# Substitutions in a minibinder against 5-formyltetrahydrofolate cyclo-ligase

The target was 5-formyltetrahydrofolate cyclo-ligase from *Ligilactobacillus*.

Target sequence: MSMNKKEFRKNQIQKLQKLSKTWEKKLDELNLYKELFKTTEWEKADNVAITLSEDFELDTFPIISTAQQQNKKVLVPKTFPNRMMEFVELTPDVKIVRTKFGVLEPESENYVNKENIDLIIVPGLAFAENGARLGFGGGFYDKYLSDYRGNKVALVDRSRYFQEPQWDVDSFDIYITNQIRI

Starting binder sequence: MTNKEKFESFSEKDQRIFLKAFYVLGSNYINPDVTEESLVEIVKEMAKESKKKKQIVELFKSVYREDMYTN

Predicted structure:
């Protein structure tokens, strides 16, 4: 019997918070980066969309740093009303501010068209073998990805992998079948 | 004593310093201009105020060498 999404998110966040500063979590992250960087999708991508991670989230900053070292454009999300999301290029002159909801966002209006994004690294609290993804509750990625035709990948450590979804999957929830797991 | 056991023997403060060294590893896996010694200098700076600086640096070297030779 699957759990209500809100209840599952609460339990999962608490679990991830306990794990966030452990040796095992950091080793898993390092191995996920190595596997990501070996993929054809990564090697061929010029424009890579990724989040600015915080706290218990998978640490995305080594991925950002590596992309910049390889002269890839790093694109980071900015949110708007009605679950709208856009990506803007992260450059040295782009100011990062914290919104009233506590989320780090770029202070830039240089939006990148969805069709020009080569690879999206998709965040999530949990991922299932069949591709089901549990997000943070806003539905931003589900809506954004509904008509995205480029490559998308999730990096899934042990703490966020489930053989079967343990939450109620909705009909509009986006599936991410390209998962890097260790 | 394993690398994990060495890490766990550190205070929480020193553990946080060492966990930032994983960022150094993750950010430089494929940078051909980076050497172990250049990474070690970054870790030394991160740990400069710690009474356990030497132990932190030696653990970093151990982790770095395991990573480079097992992958």
């Amino acid at each position: 019997m699957s759990m209500n999404k809100k209840e599952f998110r609460k339990n999962q966040i608490q679990k991830l918070q306990k794990l966030s500063k452990t040796w095992e979590k950091k080793l898993d992250e390092l191995n996920l980066y190595k596997e990501l960087f070996k993929t054809t999708e990564w090697e061929k991508a010029d424009n890579v969309a990724i989040t600015l991670s915080e706290d218990f989230e998978l640490d995305t900053f080594p991925i950002i740093s590596t992309a910049q070292q390889q002269n890839k454009k790093v694109l980071v999300p900015k949110t708007f009303p009605n679950r709208m999301m856009e990506f803007v290029e992260l450059t040295p002159d782009v100011k990062i501010v914290r919104t009233k909801f506590g989320v780090l966002e770029p202070e830039s209006e240089n939006y990148v068209n969805k069709e020009n994004i080569d690879l999206i690294i998709v965040p999530g609290l949990a991922f299932a073998e069949n591709g089901a993804r549990l997000g943070f509750g806003g539905g931003f990625y589900d809506k954004y990805l509904s008509d995205y035709r480029g490559n998308k990948v999730a990096l899934v450590d042990r703490s966020r992998y489930f053989q079967e979804p343990q939450w109620d999957v909705d009909s509009f929830d986006i599936y991410i079948t390209n998962q890097i797991r260790i | 004593m394993t690398n994990k056991e060495k890490f766990e023997s550190f205070s929480e403060k020193d553990q946080r310093i060492f966990l930032k060294a994983f960022y150094v590893l993750g950010s430089n896996y494929i940078n051909p201009d980076v050497t172990e010694e250049s990474l070690v200098e970054i870790v030394k700076e991160m740990a400069k105020e710690s009474k356990k600086k030497k132990q932190i640096v030696e653990l970093f070297k151990s982790v770095y060498r395991e990573d480079m030779y097992t992958n």

All structures and binding outcomes described here were predicted in silico, and none was measured.

## The binder helices around target Trp23

The paired substitutions F18L and F22L, both in binder helix 2, were predicted to be favorable for binding, and this variant replaced the starting design as the running best. Phe18 had rested against target Trp23, whereas Leu18 made no consistent contact. Leu22 retained the packing of Phe22 against target Trp23, Lys26 and Leu30, suggesting that an aliphatic side chain sufficed there. Binder Ser27 gained contact with target Pro62, while binder Asn3 and Leu25 lost theirs with target Trp23 and Leu30, respectively. Neither substitution could be credited alone.

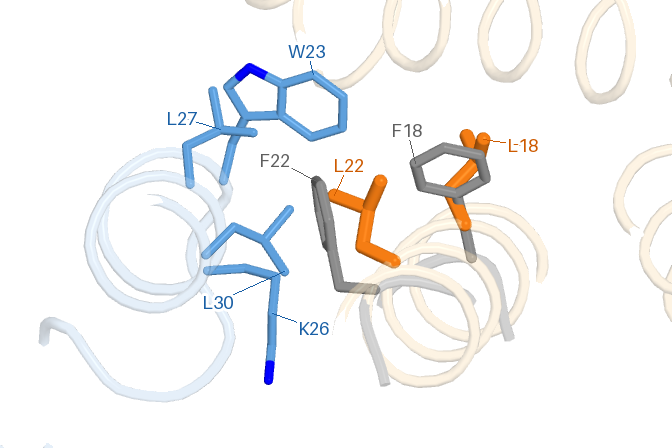
F18L and F22L beside target Trp23, Lys26, Leu27 and Leu30, with old side chains in gray, new ones in orange and target residues in blue. Dashes in these pictures mark polar contacts in a single prediction; the discussion ignores those that don't recur across predictions.

The F7I variant's predicted affinity sank far below that of the running best. Phe7, in helix 1, had lain against target Trp23, and with isoleucine the binder could not be placed reliably. The flat aromatic ring probably covered the indole in a way that a shorter, β-branched side chain could not.

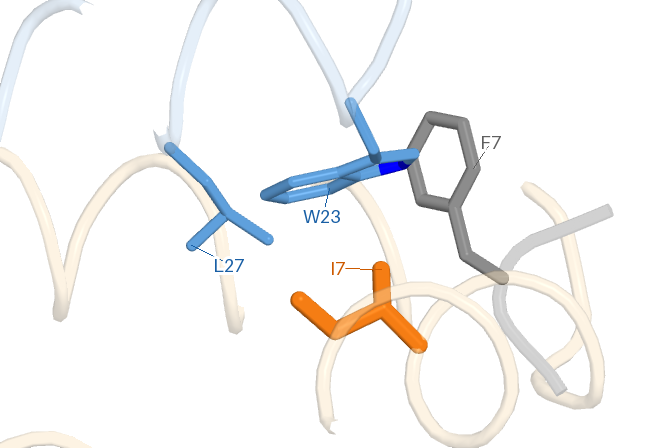
F7I beside target Trp23 and Leu27.

K4E was expected to strongly disfavor complex formation. Lys4, also in helix 1, had packed against target Trp23 and formed a salt bridge with target Glu24. The variant yielded no dependable model of the complex, plausibly because the charge reversal turned that attraction into repulsion between two carboxylates.

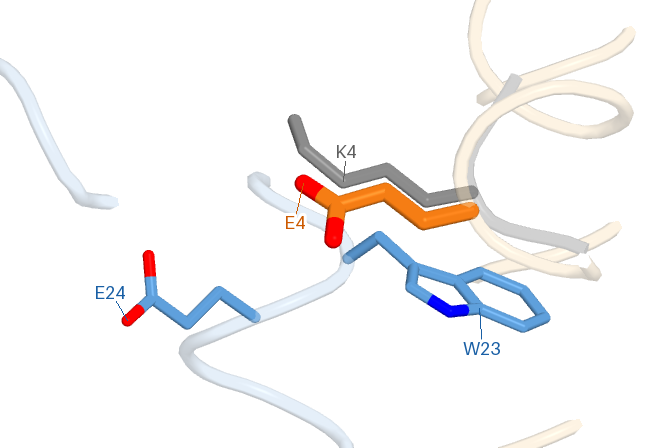
K4E beside target Trp23 and Glu24.

K4L was computed to be highly unfavorable for binding, and the bound arrangement was again uncertain. Leucine could in principle offer target Trp23 a nonpolar surface, as the lysine methylenes had, but it could not pair with target Glu24. This suggested that the positive charge itself mattered, beyond the mere absence of a negative one.

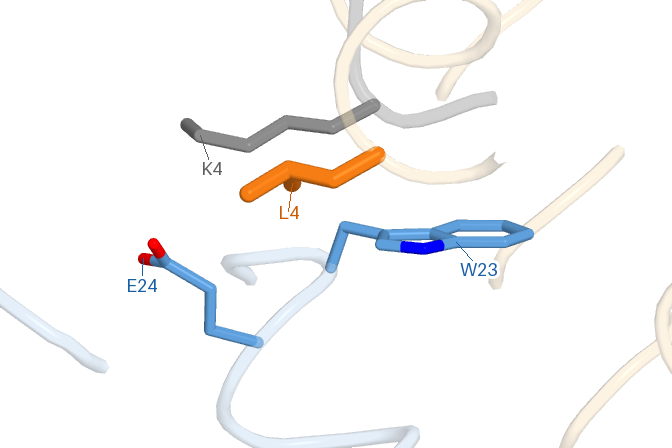
K4L beside target Trp23 and Glu24.

## The helical face around target Leu30 and its margins

With L22R and D67P together, modelled affinity fell well below that of the running best. Leu22 had contacted target Trp23, Lys26 and Leu30, while Asp67, in helix 4, had held target Lys34 through a salt bridge and a backbone hydrogen bond. No reliable complex emerged for the variant. Arginine may have brought a charge into nonpolar packing near a target lysine, and proline may have distorted the helix, but the two effects were not separated.

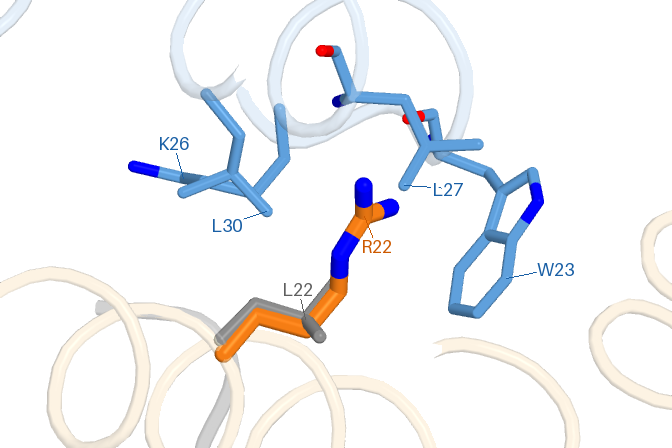
L22R, with the variant superimposed on the earlier design's pose, beside target Trp23, Lys26, Leu27 and Leu30.

I30P was predicted to weigh heavily against complex formation. Ile30, in the loop after helix 2, had packed against target Thr66 and Gln70, and the proline variant had no well-defined position on the target. Proline has less nonpolar reach and restricts the backbone, and either property could have unseated this loop.

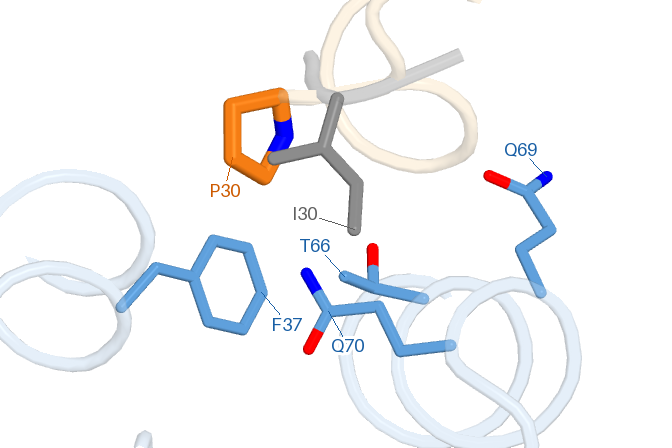
I30P beside target Phe37, Thr66, Gln69 and Gln70.

D67M was highly favorable for modelled binding and was carried forward. Met67 gave up the salt bridge to target Lys34 but kept the backbone hydrogen bond, and it packed against both that lysine and target Leu30. Nonpolar packing therefore seemed to be worth more here than the ion pair. Elsewhere, binder Tyr23 reached target Asp59, binder Ile30 exchanged target Gln70 for Phe37, and binder Thr70 gained a backbone hydrogen bond to target Lys34, while binder Tyr29 lost contact with target Leu30.

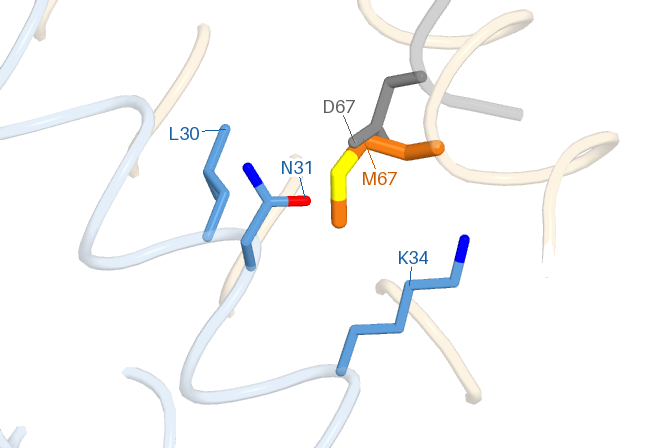
D67M beside target Leu30, Asn31 and Lys34.

The Y23T variant's computed affinity rose far above that of the running best, which it replaced. Tyr23, in helix 2, had lain against target Asp59, Phe61 and Pro62. Thr23 instead formed a hydrogen bond with target Lys26, and binder Asn3 regained contact with target Trp23. A small hydroxyl-bearing residue apparently suited this site better than a large ring, perhaps because it could engage the lysine while letting the helix settle more comfortably.

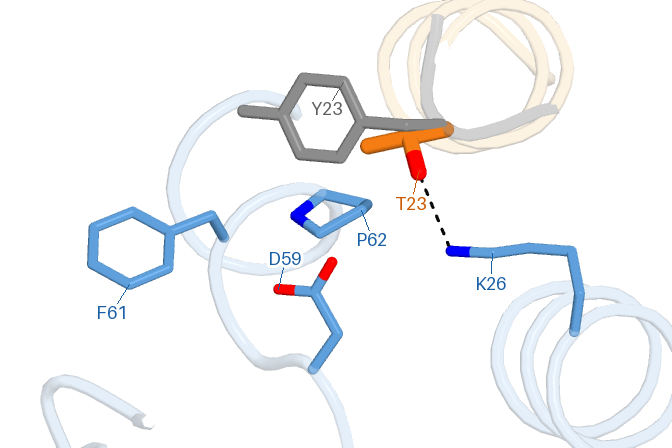
Y23T beside target Lys26, Asp59, Phe61 and Pro62.

Y29L favored complex formation in the prediction and became part of the running best. In the loop after helix 2, Tyr29 had packed only against target Lys34, whereas Leu29 contacted both Tyr33 and Lys34. The more compact side chain probably fitted better against the target's aromatic ring and the hydrocarbon portion of its lysine.

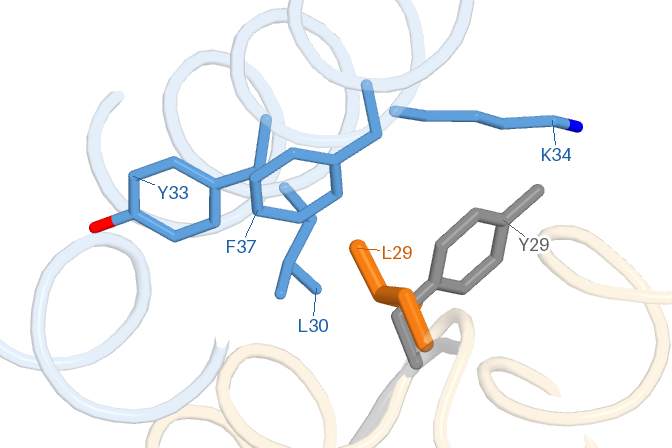
Y29L beside target Leu30, Tyr33, Lys34 and Phe37.

## The salt bridge to target Glu24

K4R was predicted to be neutral for binding, and Lys4 was retained. Arg4 reproduced both the packing against target Trp23 and the salt bridge with target Glu24. Taken with the glutamate and leucine variants, this pointed to a need for a long, positively charged side chain, with little preference between the two tested.

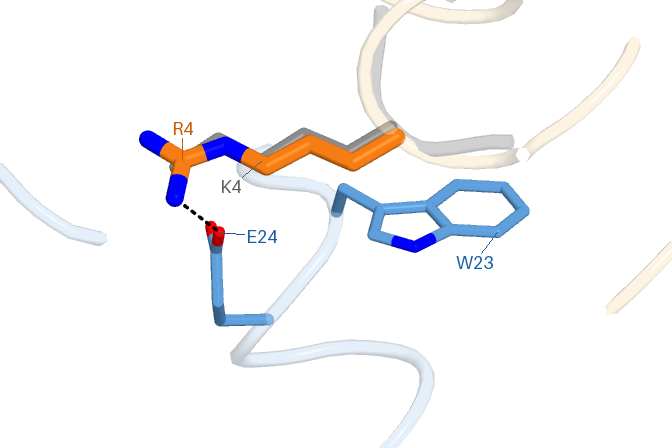
K4R beside target Trp23 and Glu24.

## The contact surfaces of binder helices 2 and 4

The expected affinity of the variant carrying G26L and L29D dropped far below that of the running best. Gly26, in helix 2, had only grazed target Leu30, Tyr33, Phe37, Pro62 and Thr66. Leu26 packed against the first three, while Asp29 lost the hold that Leu29 had on target Tyr33 and Lys34.

The binder also shifted. Its Leu19 left target Lys21, and its Leu22 left target Trp23 and Lys26, although binder Phe7, Glu8 and Ser27 made new contacts with target Lys26, the Trp23 backbone and Gln69, respectively. Added bulk at position 26 may have displaced the helix, and the carboxylate at position 29 may have been a poor partner for nonpolar surfaces.

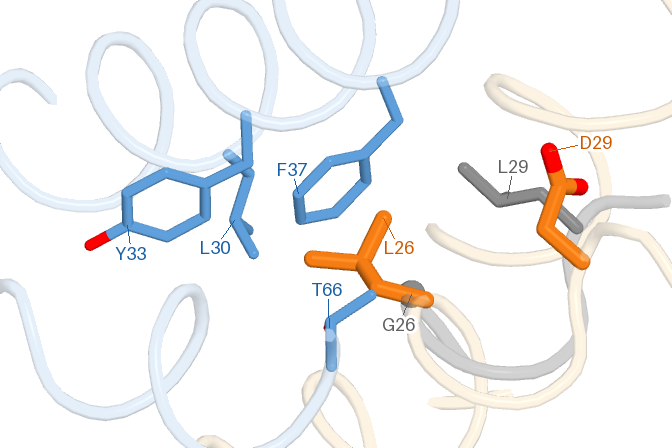
G26L and L29D, with the old binder superimposed on the new pose, beside target Leu30, Tyr33, Phe37 and Thr66.

M67Y was modelled as disfavoring complex formation. In the running best, Met67 by then packed against target Leu30 and Asn31 and kept its backbone hydrogen bond to target Lys34. Tyr67 preserved all of these, reached target Leu27 and added a hydrogen bond to Asn31. The contacts thus did not explain the decline, though a rigid ring may have been harder to accommodate.

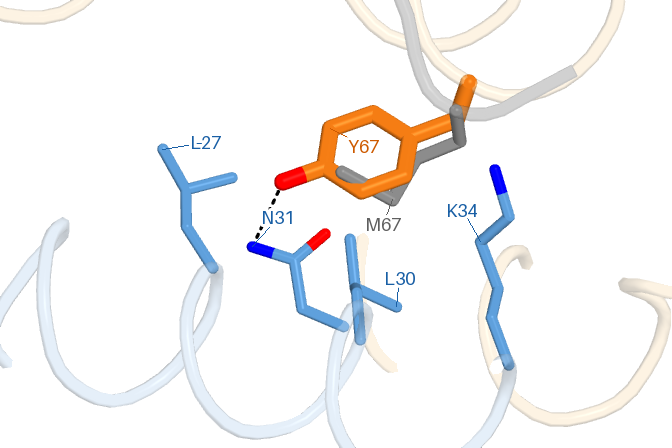
M67Y beside target Leu27, Leu30, Asn31 and Lys34.

G26F combined with N28Q was strongly unfavorable for predicted binding. Phe26 pressed against target Tyr33, Phe37 and Pro62, which glycine had scarcely reached. Asn28, also in helix 2, had only brushed target Gln69, and Gln28 found no lasting partner. Binder Asn3 lost target Trp23, and target Lys26 lost both the packing of binder Leu19 and the hydrogen bond with binder Thr23. The ring may have wedged the surfaces apart, although this variant did not isolate its effect.

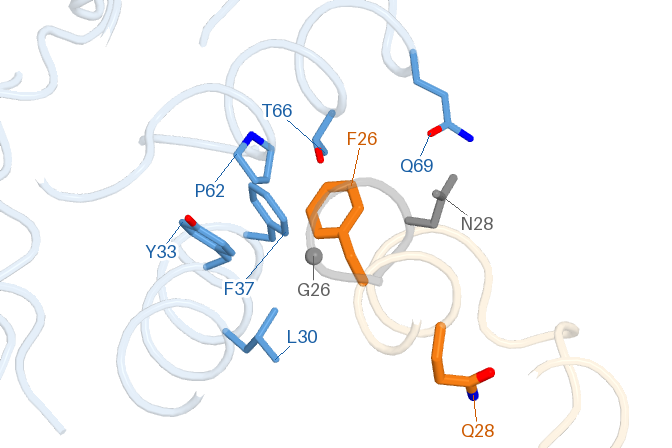
G26F and N28Q beside target Leu30, Tyr33, Phe37, Pro62, Thr66 and Gln69.

The M67I variant's modelled affinity stayed level with that of the running best, so methionine was kept. Ile67 maintained the packing against target Leu30 and the backbone hydrogen bond to target Lys34, but no longer touched Asn31. Aliphatic contact with Leu30 appeared to be the useful feature shared by the two side chains.

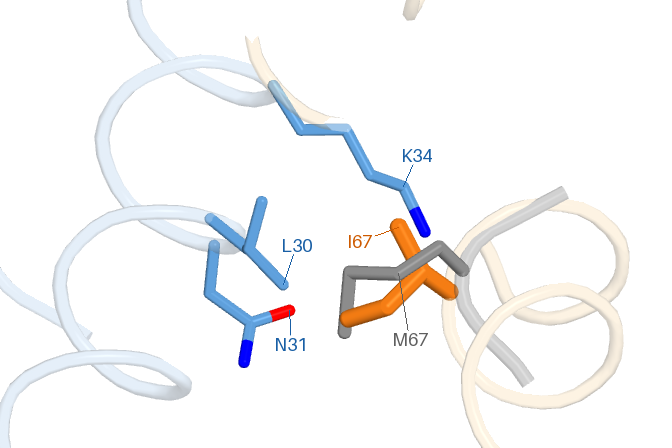
M67I beside target Leu30, Asn31 and Lys34.

L59V was expected to leave complex formation essentially unaffected and was not adopted. Both leucine and valine at this helix 4 position packed against target Trp23. Binder Leu18 gained contact with the same tryptophan, while binder Met67 lost target Asn31. The cluster around the indole seemed able to adjust to a slightly smaller residue here.

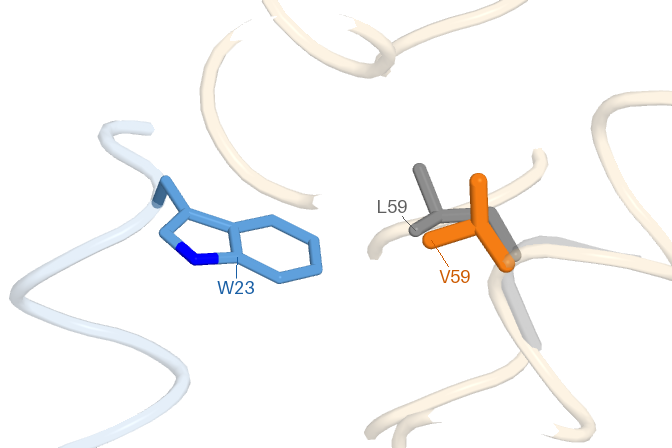
L59V beside target Trp23.

G26F alone was computed to be very unfavorable for binding. Where glycine had allowed helix 2 to skim the target surface around Leu30, Tyr33 and Phe37, phenylalanine gave no trustworthy bound structure. The ring was therefore sufficient for a large predicted loss without N28Q, consistent with there being too little room at position 26.

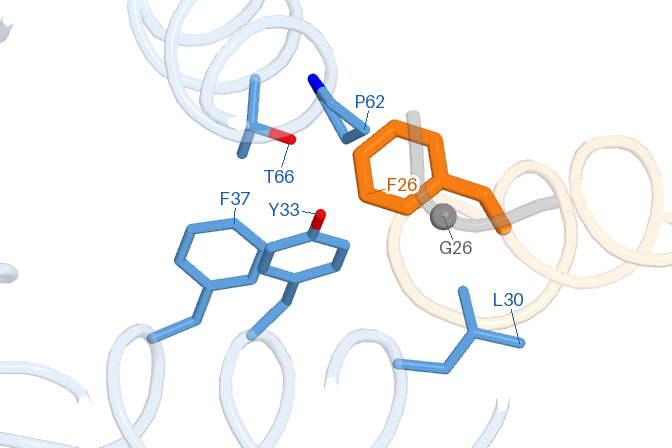
G26F beside target Leu30, Tyr33, Phe37, Pro62 and Thr66.

With G26Y and M67Q, predicted affinity sank far beneath that of the running best. Unlike glycine, Tyr26 packed against target Lys26, Leu30, Tyr33 and Pro62, and it hydrogen-bonded to the Lys26 backbone. Gln67 still touched target Leu30 and made a hydrogen bond to target Lys34. Binder Ser27 traded packing against target Pro62 for a backbone hydrogen bond to Ser65, binder Leu29 moved from target Tyr33 to Leu30, and binder Leu59 lost target Trp23. The polar glutamine may have contributed, but every variant that enlarged position 26 fared much worse, suggesting that contacts gained there came at the expense of the wider fit.

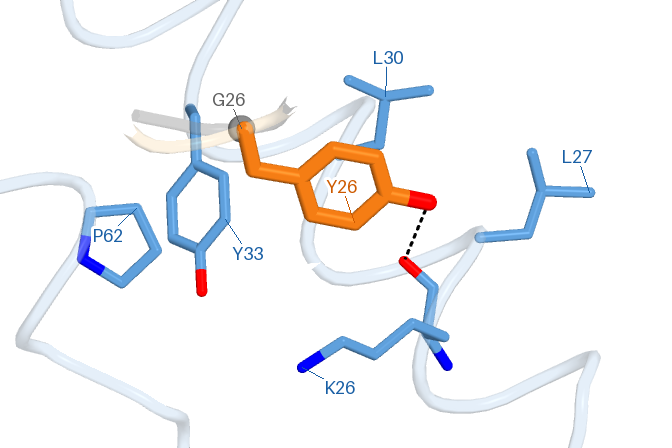
G26Y beside target Lys26, Leu27, Leu30, Tyr33 and Pro62.

T23S left predicted complex formation about unchanged, and Thr23 was retained. Ser23 made the same hydrogen bond to target Lys26, implying that small size and the hydroxyl mattered more than the threonine methyl group.

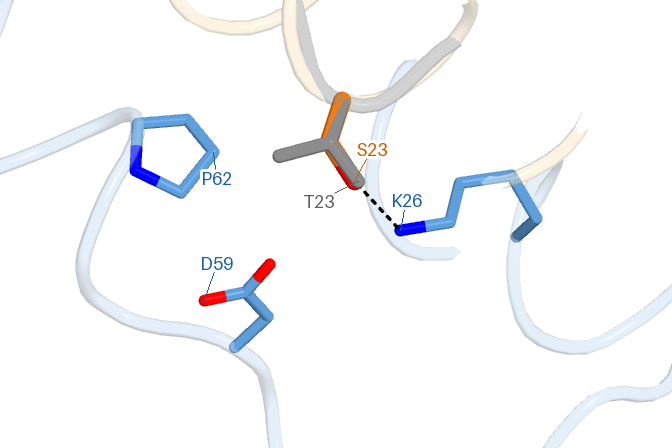
T23S beside target Lys26, Asp59 and Pro62.

## The complete interface

The best design overall carried F18L, F22L, Y23T, Y29L and D67M. It was predicted to bind far better than the starting design, and its interface was modelled with confidence.

Final binder sequence: MTNKEKFESFSEKDQRILLKALTVLGSNLINPDVTEESLVEIVKEMAKESKKKKQIVELFKSVYREMMYTN

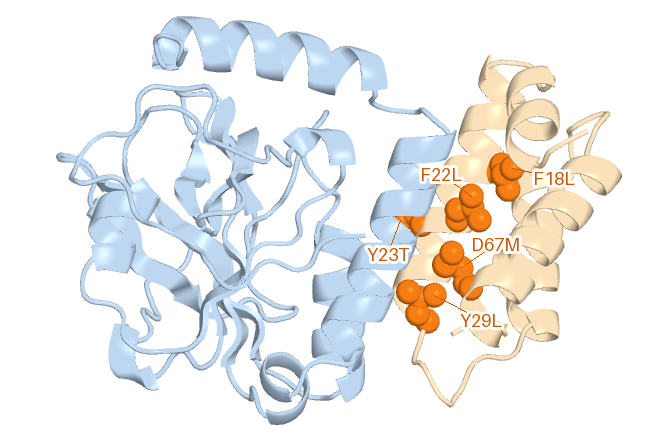
The final complex, with the target in pale blue, the binder in pale orange and side chains that differ from the start as orange spheres.

The predictions favored a binder that surrounded target Trp23 with an aromatic Phe7 and aliphatic residues at positions 22, 59 and 63, while lysine or arginine at position 4 paired with target Glu24. They also favored threonine or serine at position 23 to hydrogen-bond with target Lys26, and methionine or isoleucine at position 67 against target Leu30. In the binder loop, Leu29 suited target Tyr33 and Lys34, and Ile30 suited target Phe37 and Thr66. Glycine was preferred at binder position 26 over every larger residue tried.

The predictions argued against removing the positive charge at position 4, replacing the ring at position 7 with isoleucine, adding bulk at positions 23 or 26, or placing proline at position 30. Aspartate and tyrosine were both inferior to methionine at position 67. Arg22, Asp29, Pro67 and Gln67 appeared only in unfavorable pairs, so the case against each was less certain. Overall, side chains that matched the local space and charge were favored over those that simply touched more of the target.